A phenylalanine near the end of the target chain sits in a cradle of binder side chains, with leucines around it and acidic residues a little further back along its helix. The target is a BlaI/MecI/CopY family transcriptional regulator from Blautia, and the binder is a 63-residue, three-helix minibinder. All structures and binding effects here are computed, so experiments could tell a different story.

Target sequence: MFQQLSDTELIIMEYLWSQNIPKTFSEIKAFFEATTNKNWKKQTLSTFLLRLVKKRVLYANHQEAKVTYYPALSSEEYYQQYTSQIIQTSFHGSLTSFISAFTGNKKLSASDKEELMDFLKGL

Starting binder: MKKKIKKEKKELIKLVRRLLKRSKSREERIAILFVGAAILYFIEQGGSEETKQKLLEAIKKIN

Each variant adds substitutions to the best design so far, beginning with the starting binder.

The first variant combines L12K and I39M. The binder's Leu12 rests on that phenylalanine, target Phe119, while binder Ile39 touches target Leu116, Phe119 and Leu120. Predicted affinity goes sharply down, and the starting design stays. No reliable bound arrangement emerges. A charge beside the aromatic ring may be costly, but the two substitutions cannot be separated.

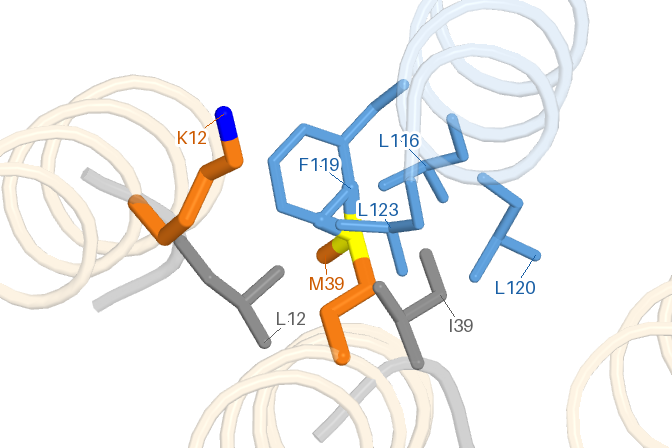
I39M and L12K, with old side chains in gray, new ones in orange, and target Leu116, Phe119, Leu120 and Leu123 in blue. These views use one predicted model apiece and draw its polar contacts as dashes; the description keeps to bonds found in a majority of the models.

I13Q replaces a first-helix isoleucine lying against target Glu76, Tyr79 and Gln80. We'd expect this variant to bind more strongly than the starting design, so it is carried forward. Gln13 has no lasting target contact, but the binder's Arg17 switches its salt bridge from target Glu14 to Glu76, and binder Arg26 now meets Glu14. Removing the greasy side chain may let this region settle differently.

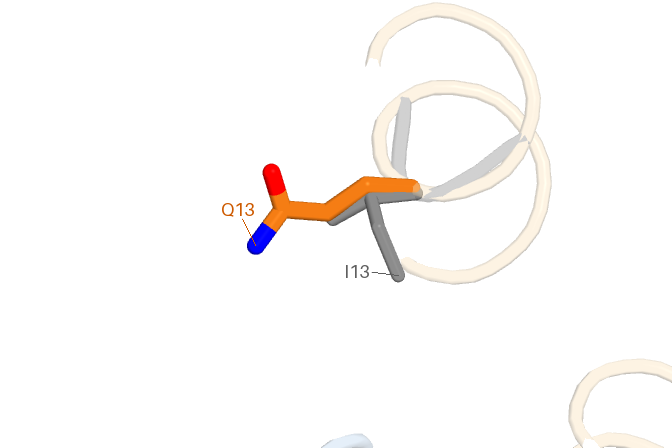
I13Q, with the old binder laid onto the new pose and no target residue close enough to draw.

L33M comes with N63E. The binder's Leu33, in the second helix, nestles against target Ser75, Glu76 and Tyr79, and its terminal Asn63 shares a backbone hydrogen bond with target Leu108. Compared with the best design so far, the variant shows a loss of predicted affinity and is dropped. The backbone bond survives, while Met33 loses Glu76, hinting at a poorer fit there, though either change could be responsible.

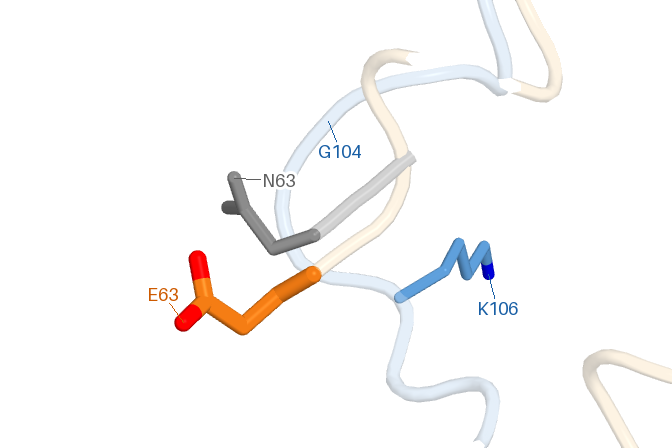
N63E beside target Gly104 and Lys106.

L33A and I59V shorten that same leucine and a third-helix isoleucine touching target Met117. Together they are predicted to harm binding, and neither is kept. Val59 still reaches Met117, but Ala33 retains only target Tyr79. The smaller side chains probably fill the interface less well.

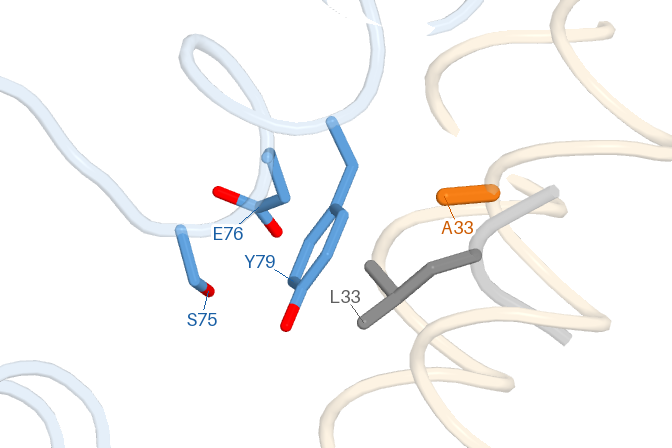
L33A facing target Ser75, Glu76 and Tyr79.

I39L moves the branch in the binder side chain that meets target Leu116, Phe119 and Leu120. Modelled engagement of the target holds about steady, and Ile39 stays. Leu39 touches only Leu120, while binder Ile43 picks up Phe119, which may compensate.

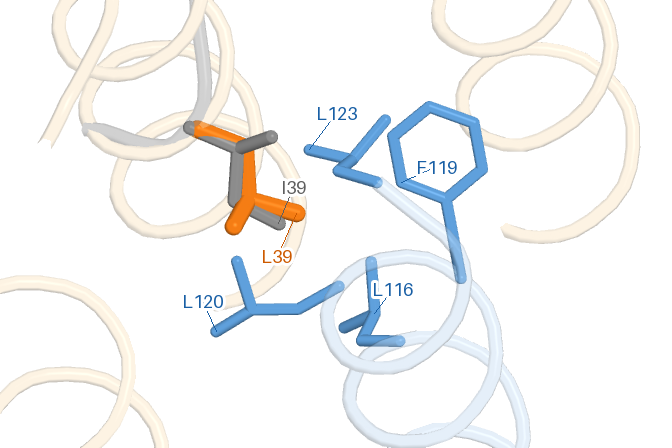
I39L among target Leu116, Phe119, Leu120 and Leu123.

Next, I39L is joined by L33I, at the leucine beside target Tyr79, and K60E, at a lysine that touches target Met117 and hydrogen-bonds through its backbone to target Lys113. The affinity prediction falls steeply, and the set is discarded. Glu60 preserves the lysine's contacts, but Ile33 keeps only Tyr79, and binder Phe34 loses target Tyr79 and Tyr82. Since I39L alone is about neutral, suspicion falls on its companions or the combination.

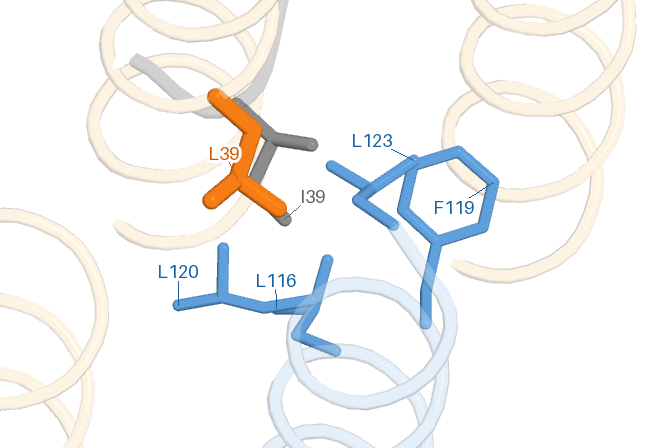
I39L in this combination, near target Leu116, Phe119, Leu120 and Leu123.

K52I changes a third-helix lysine that lies along target Leu120 and Leu123 and hydrogen-bonds to the backbone of target Lys121 and Leu123. We'd expect far weaker binding than with the best design so far, so Lys52 remains. The variant cannot be placed on the target with confidence. Lysine likely secures the end of the target chain with its amino group, which isoleucine lacks.

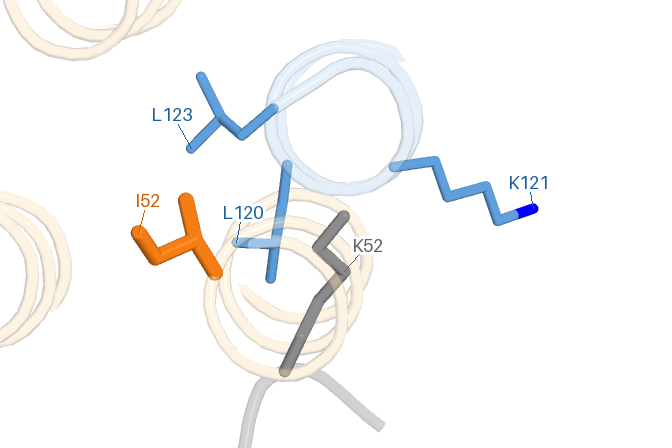
K52I laid onto the earlier design's pose, with target Leu120, Lys121 and Leu123.

L33I now appears alone, at the leucine contacting target Ser75, Glu76 and Tyr79. Against the best design so far, it shows a large loss of computed affinity and is set aside. Ile33 holds only Tyr79, and the salt bridges from binder Arg17 to target Glu76 and binder Arg26 to target Glu14 disappear. Leucine and isoleucine are the same size, so shape seems to matter: branching next to the backbone may unsettle the whole patch.

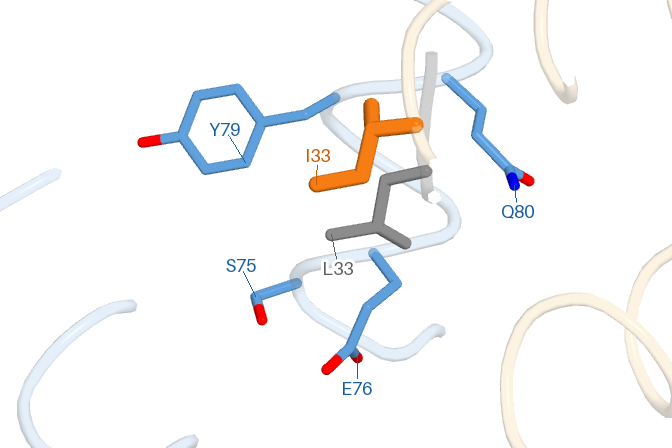
L33I with target Ser75, Glu76, Tyr79 and Gln80.

R26L, E28D and K52E alter the binder's arginine paired with target Glu14, a glutamate grazing target Lys107, and the lysine bonded to the target's tail. The trio is predicted to be very detrimental to binding and is not retained. Leu26 touches Glu14 without a salt bridge, Asp28 stays marginal, and Glu52 keeps target Leu120 but no hydrogen bonds. Either polar loss could contribute.

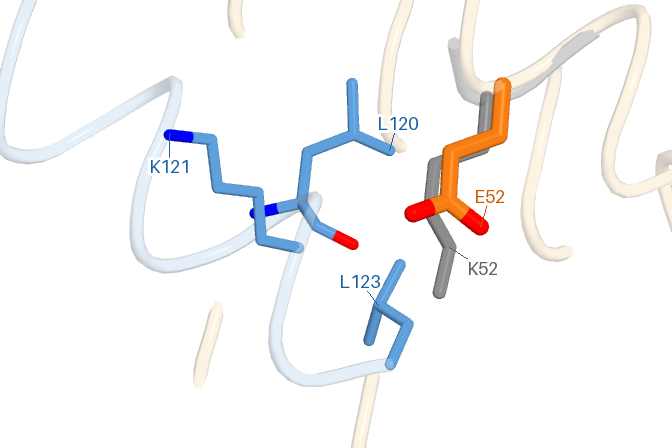
K52E near target Leu120, Lys121 and Leu123.

I39V trims the isoleucine set against target Leu116, Phe119 and Leu120. Predicted engagement is essentially unchanged, and Ile39 again stays. Val39 contacts only Phe119. With leucine also tolerated, this position appears to accept different branched hydrophobic shapes.

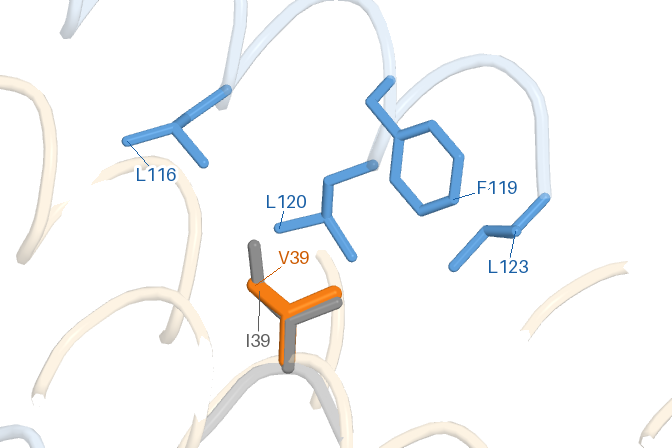
I39V beside target Leu116, Phe119, Leu120 and Leu123.

R18T, R22N and T51H come together. Binder Arg18 forms a salt bridge with target Glu115, binder Arg22 pairs with target Asp112 and Glu115 and hydrogen-bonds to Ser111, and binder Thr51 touches target Leu95 and Thr96. Computed affinity drops a long way, and the variant is left behind. Thr18 and Asn22 make no consistent contact, and His51 only brushes Thr96. Leaving the acidic patch without positive partners is a plausible cause, although His51 may add to it.

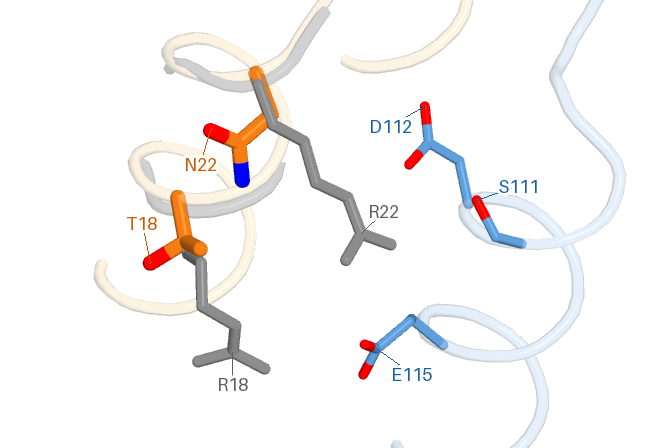
R22N and R18T opposite target Ser111, Asp112 and Glu115.

Another variant combines F42S, K52E and I62F. The binder's Phe42 sits against target Leu95, Leu120 and Leu123, its Lys52 holds the target's tail, and its Ile62 lies along the target loop from Lys106 to Leu108. Binding is expected to be much weaker than for the best design so far, which stands. There is no dependable pose to inspect, but losing both an aromatic ring and the lysine could undermine the hold on the target's last helix.

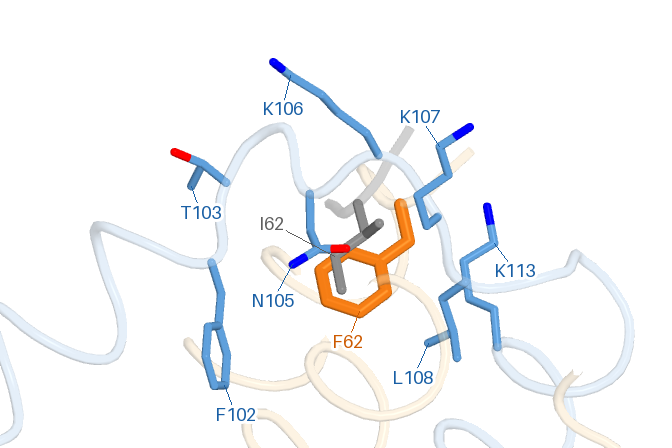
I62F amid target Phe102, Thr103, Asn105, Lys106, Lys107, Leu108 and Lys113.

L19I is paired with K60E. Binder Leu19 touches target Asp112 and Leu116, and binder Lys60 meets target Lys113 and Met117. Relative to the best design so far, the pair brings a gain in predicted affinity, and both are carried forward. Ile19 also reaches target Glu115 in this model, binder Ile32 gains target Leu108, and Glu60 keeps the old contacts. Snugger packing or a negative charge near the target's lysines might help, but neither substitution is tested alone.

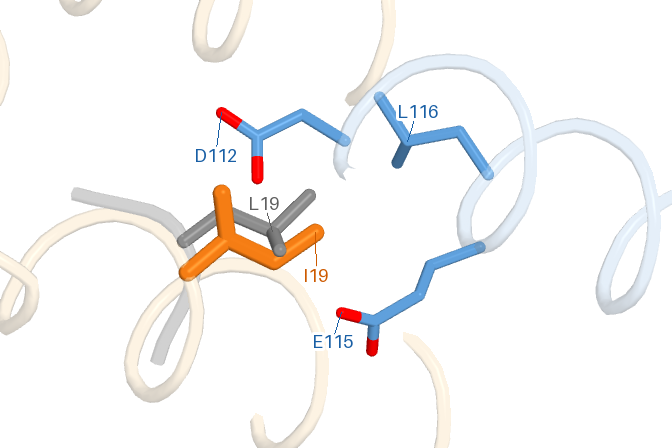
L19I against target Asp112, Glu115 and Leu116.

E8K, E11K and V35I change binder glutamates lying on target Leu123 and Phe119, respectively, and a valine touching target Phe102 and Leu116. The set is predicted to benefit binding, and all three are adopted. Each new residue keeps the same partners, while binder Lys52 picks up a hydrogen bond to the backbone of target Lys121. The contacts explain little, though extra bulk at Ile35 or more positive charge near the target's acidic groups could contribute.

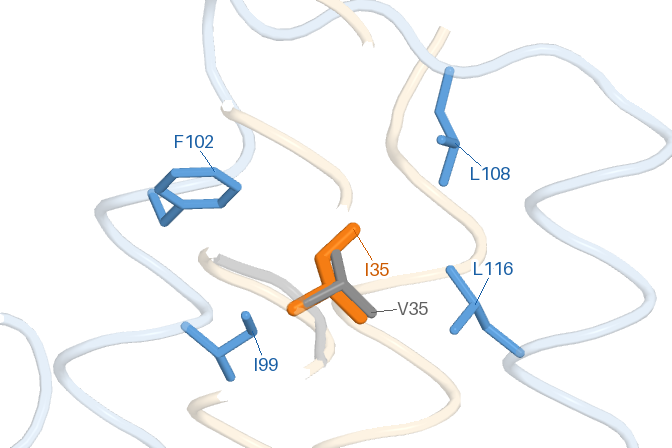
V35I among target Ile99, Phe102, Leu108 and Leu116.

L56F puts a ring in place of a third-helix leucine contacting target Met117, Leu120 and Lys121. Modelled engagement remains about level, and Leu56 stays. Phe56 keeps Met117 and Lys121 but loses Leu120, so the added bulk seems to find no extra room to fill.

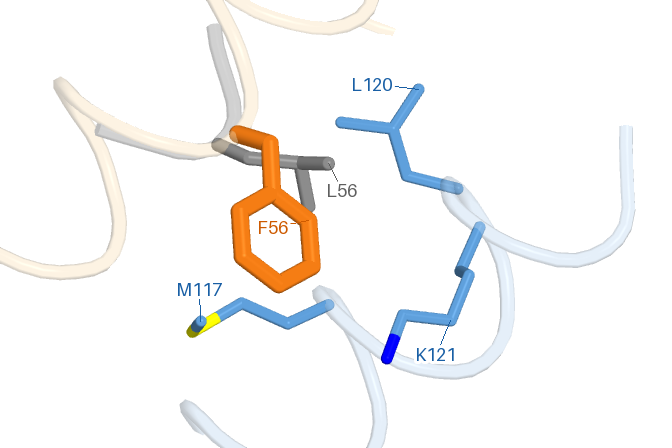
L56F alongside target Met117, Leu120 and Lys121.

I30L and L33R change two binder residues that lean on target Tyr79, the latter also touching Ser75 and Glu76. Predicted affinity goes down, and neither is kept. Leu30 still meets Tyr79. Arg33 hydrogen-bonds to Ser75 and forms a salt bridge with target Glu14, but binder Arg26 loses its own bridge there. The new arginine may merely displace an existing partner while giving up leucine's fit.

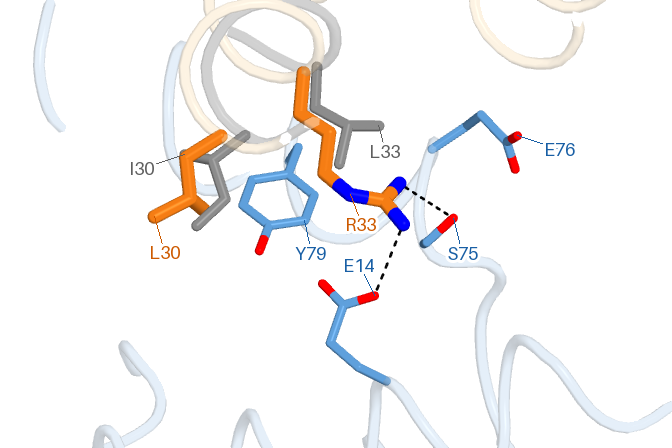
L33R and I30L with target Glu14, Ser75, Glu76 and Tyr79.

I19M offers a flexible chain where binder Ile19 touches target Asp112 and Leu116. We'd expect binding on par with the best design so far, so Ile19 remains. Met19 adds target Glu115, while binder Ile30 and Ile32 lose their contacts with target Tyr79 and Leu108. The gains and losses may roughly cancel.

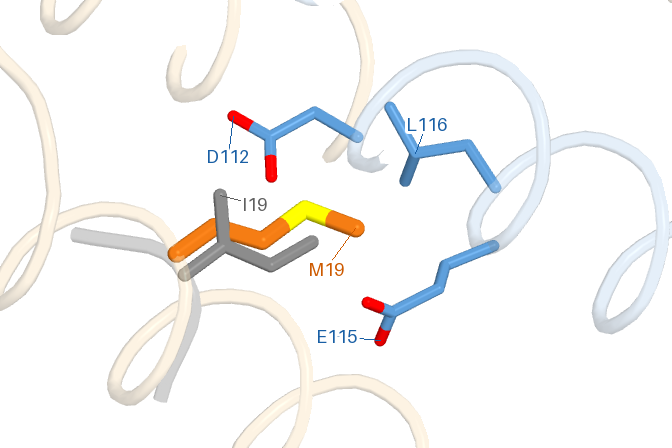
I19M next to target Asp112, Glu115 and Leu116.

I19L, F34R and E60R alter that same isoleucine, a binder phenylalanine nestled among target Tyr79, Tyr82 and Phe102, and the glutamate by target Lys113 and Met117. Compared with the best design so far, the variant loses a great deal of predicted affinity and is dropped. Leu19 keeps its partners. Arg34 hydrogen-bonds to Tyr82 but loses Tyr79, and Arg60 lands near the like charge of target Lys121. Both that repulsion and a charge in the aromatic cluster could be costly.

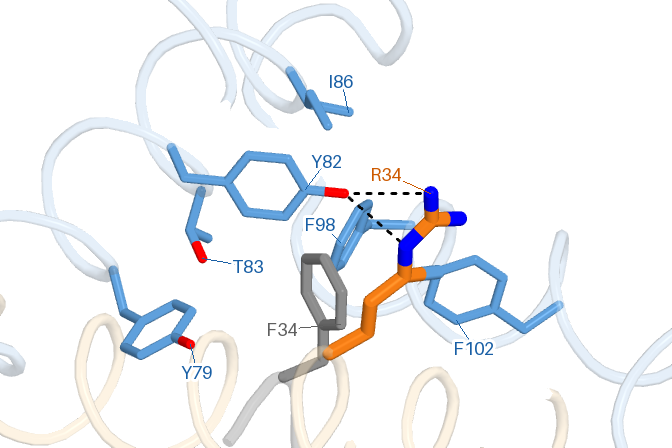
F34R surrounded by target Tyr79, Tyr82, Thr83, Ile86, Phe98 and Phe102.

R17N replaces the first-helix arginine that forms a salt bridge with target Glu76. It is predicted to be strongly detrimental to binding, and Arg17 stays. Asn17 hardly reaches the glutamate. As this is the only substitution, arginine's length and charge appear important here.

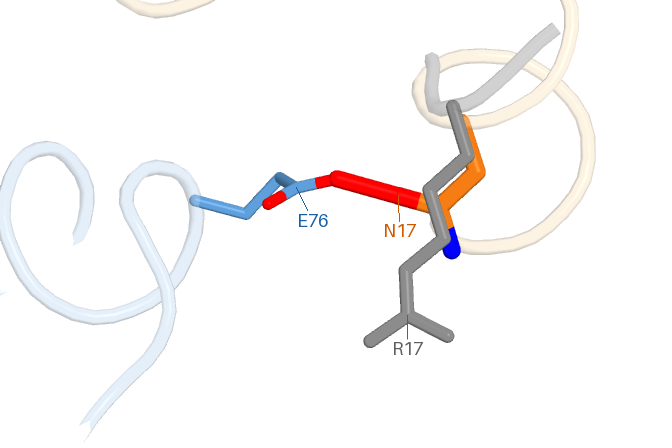
R17N opposite target Glu76.

The best design overall carries E8K, E11K, I13Q, L19I, V35I and K60E, and is predicted to bind far better than the starting binder.

Final sequence: MKKKIKKKKKKLQKLVRRILKRSKSREERIAILFIGAAILYFIEQGGSEETKQKLLEAIEKIN

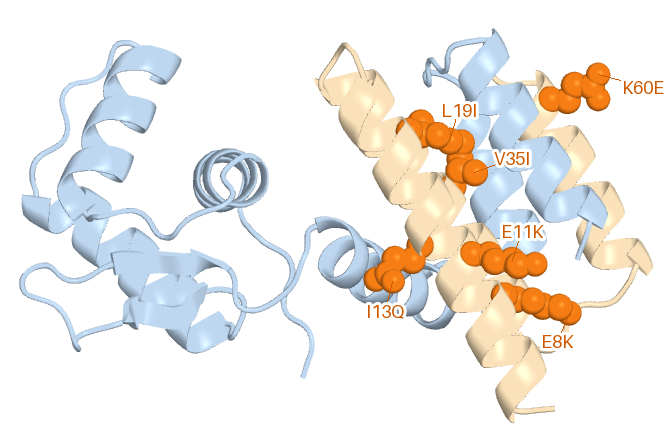
The whole final complex, with the target in pale blue, the binder in pale orange and side chains that differ from the start as orange spheres.

For this target, the predictions favor a hydrophobic center edged by long, charged side chains. On the binder, Phe34 and Ile35 meet the target's aromatic cluster, while Leu12 and Phe42 cover the surface around target Phe119 and Leu120, although the evidence for these comes from combined substitutions. Single substitutions speak more clearly, favoring leucine at binder position 33, glutamine over isoleucine at 13, arginine at 17 to reach target Glu76, and lysine at 52 to hydrogen-bond with the target's tail. Arginines at binder positions 18, 22 and 26 appear to suit target Asp112, Glu115 and Glu14.

There is more freedom at binder position 39, which accepts leucine or valine, at 19, which accepts methionine, and at 56, which accepts phenylalanine. The predictions argue against reshaping the binder's Leu33, replacing its Lys52, shortening the arginines that reach acidic patches, or putting charge into the hydrophobic center.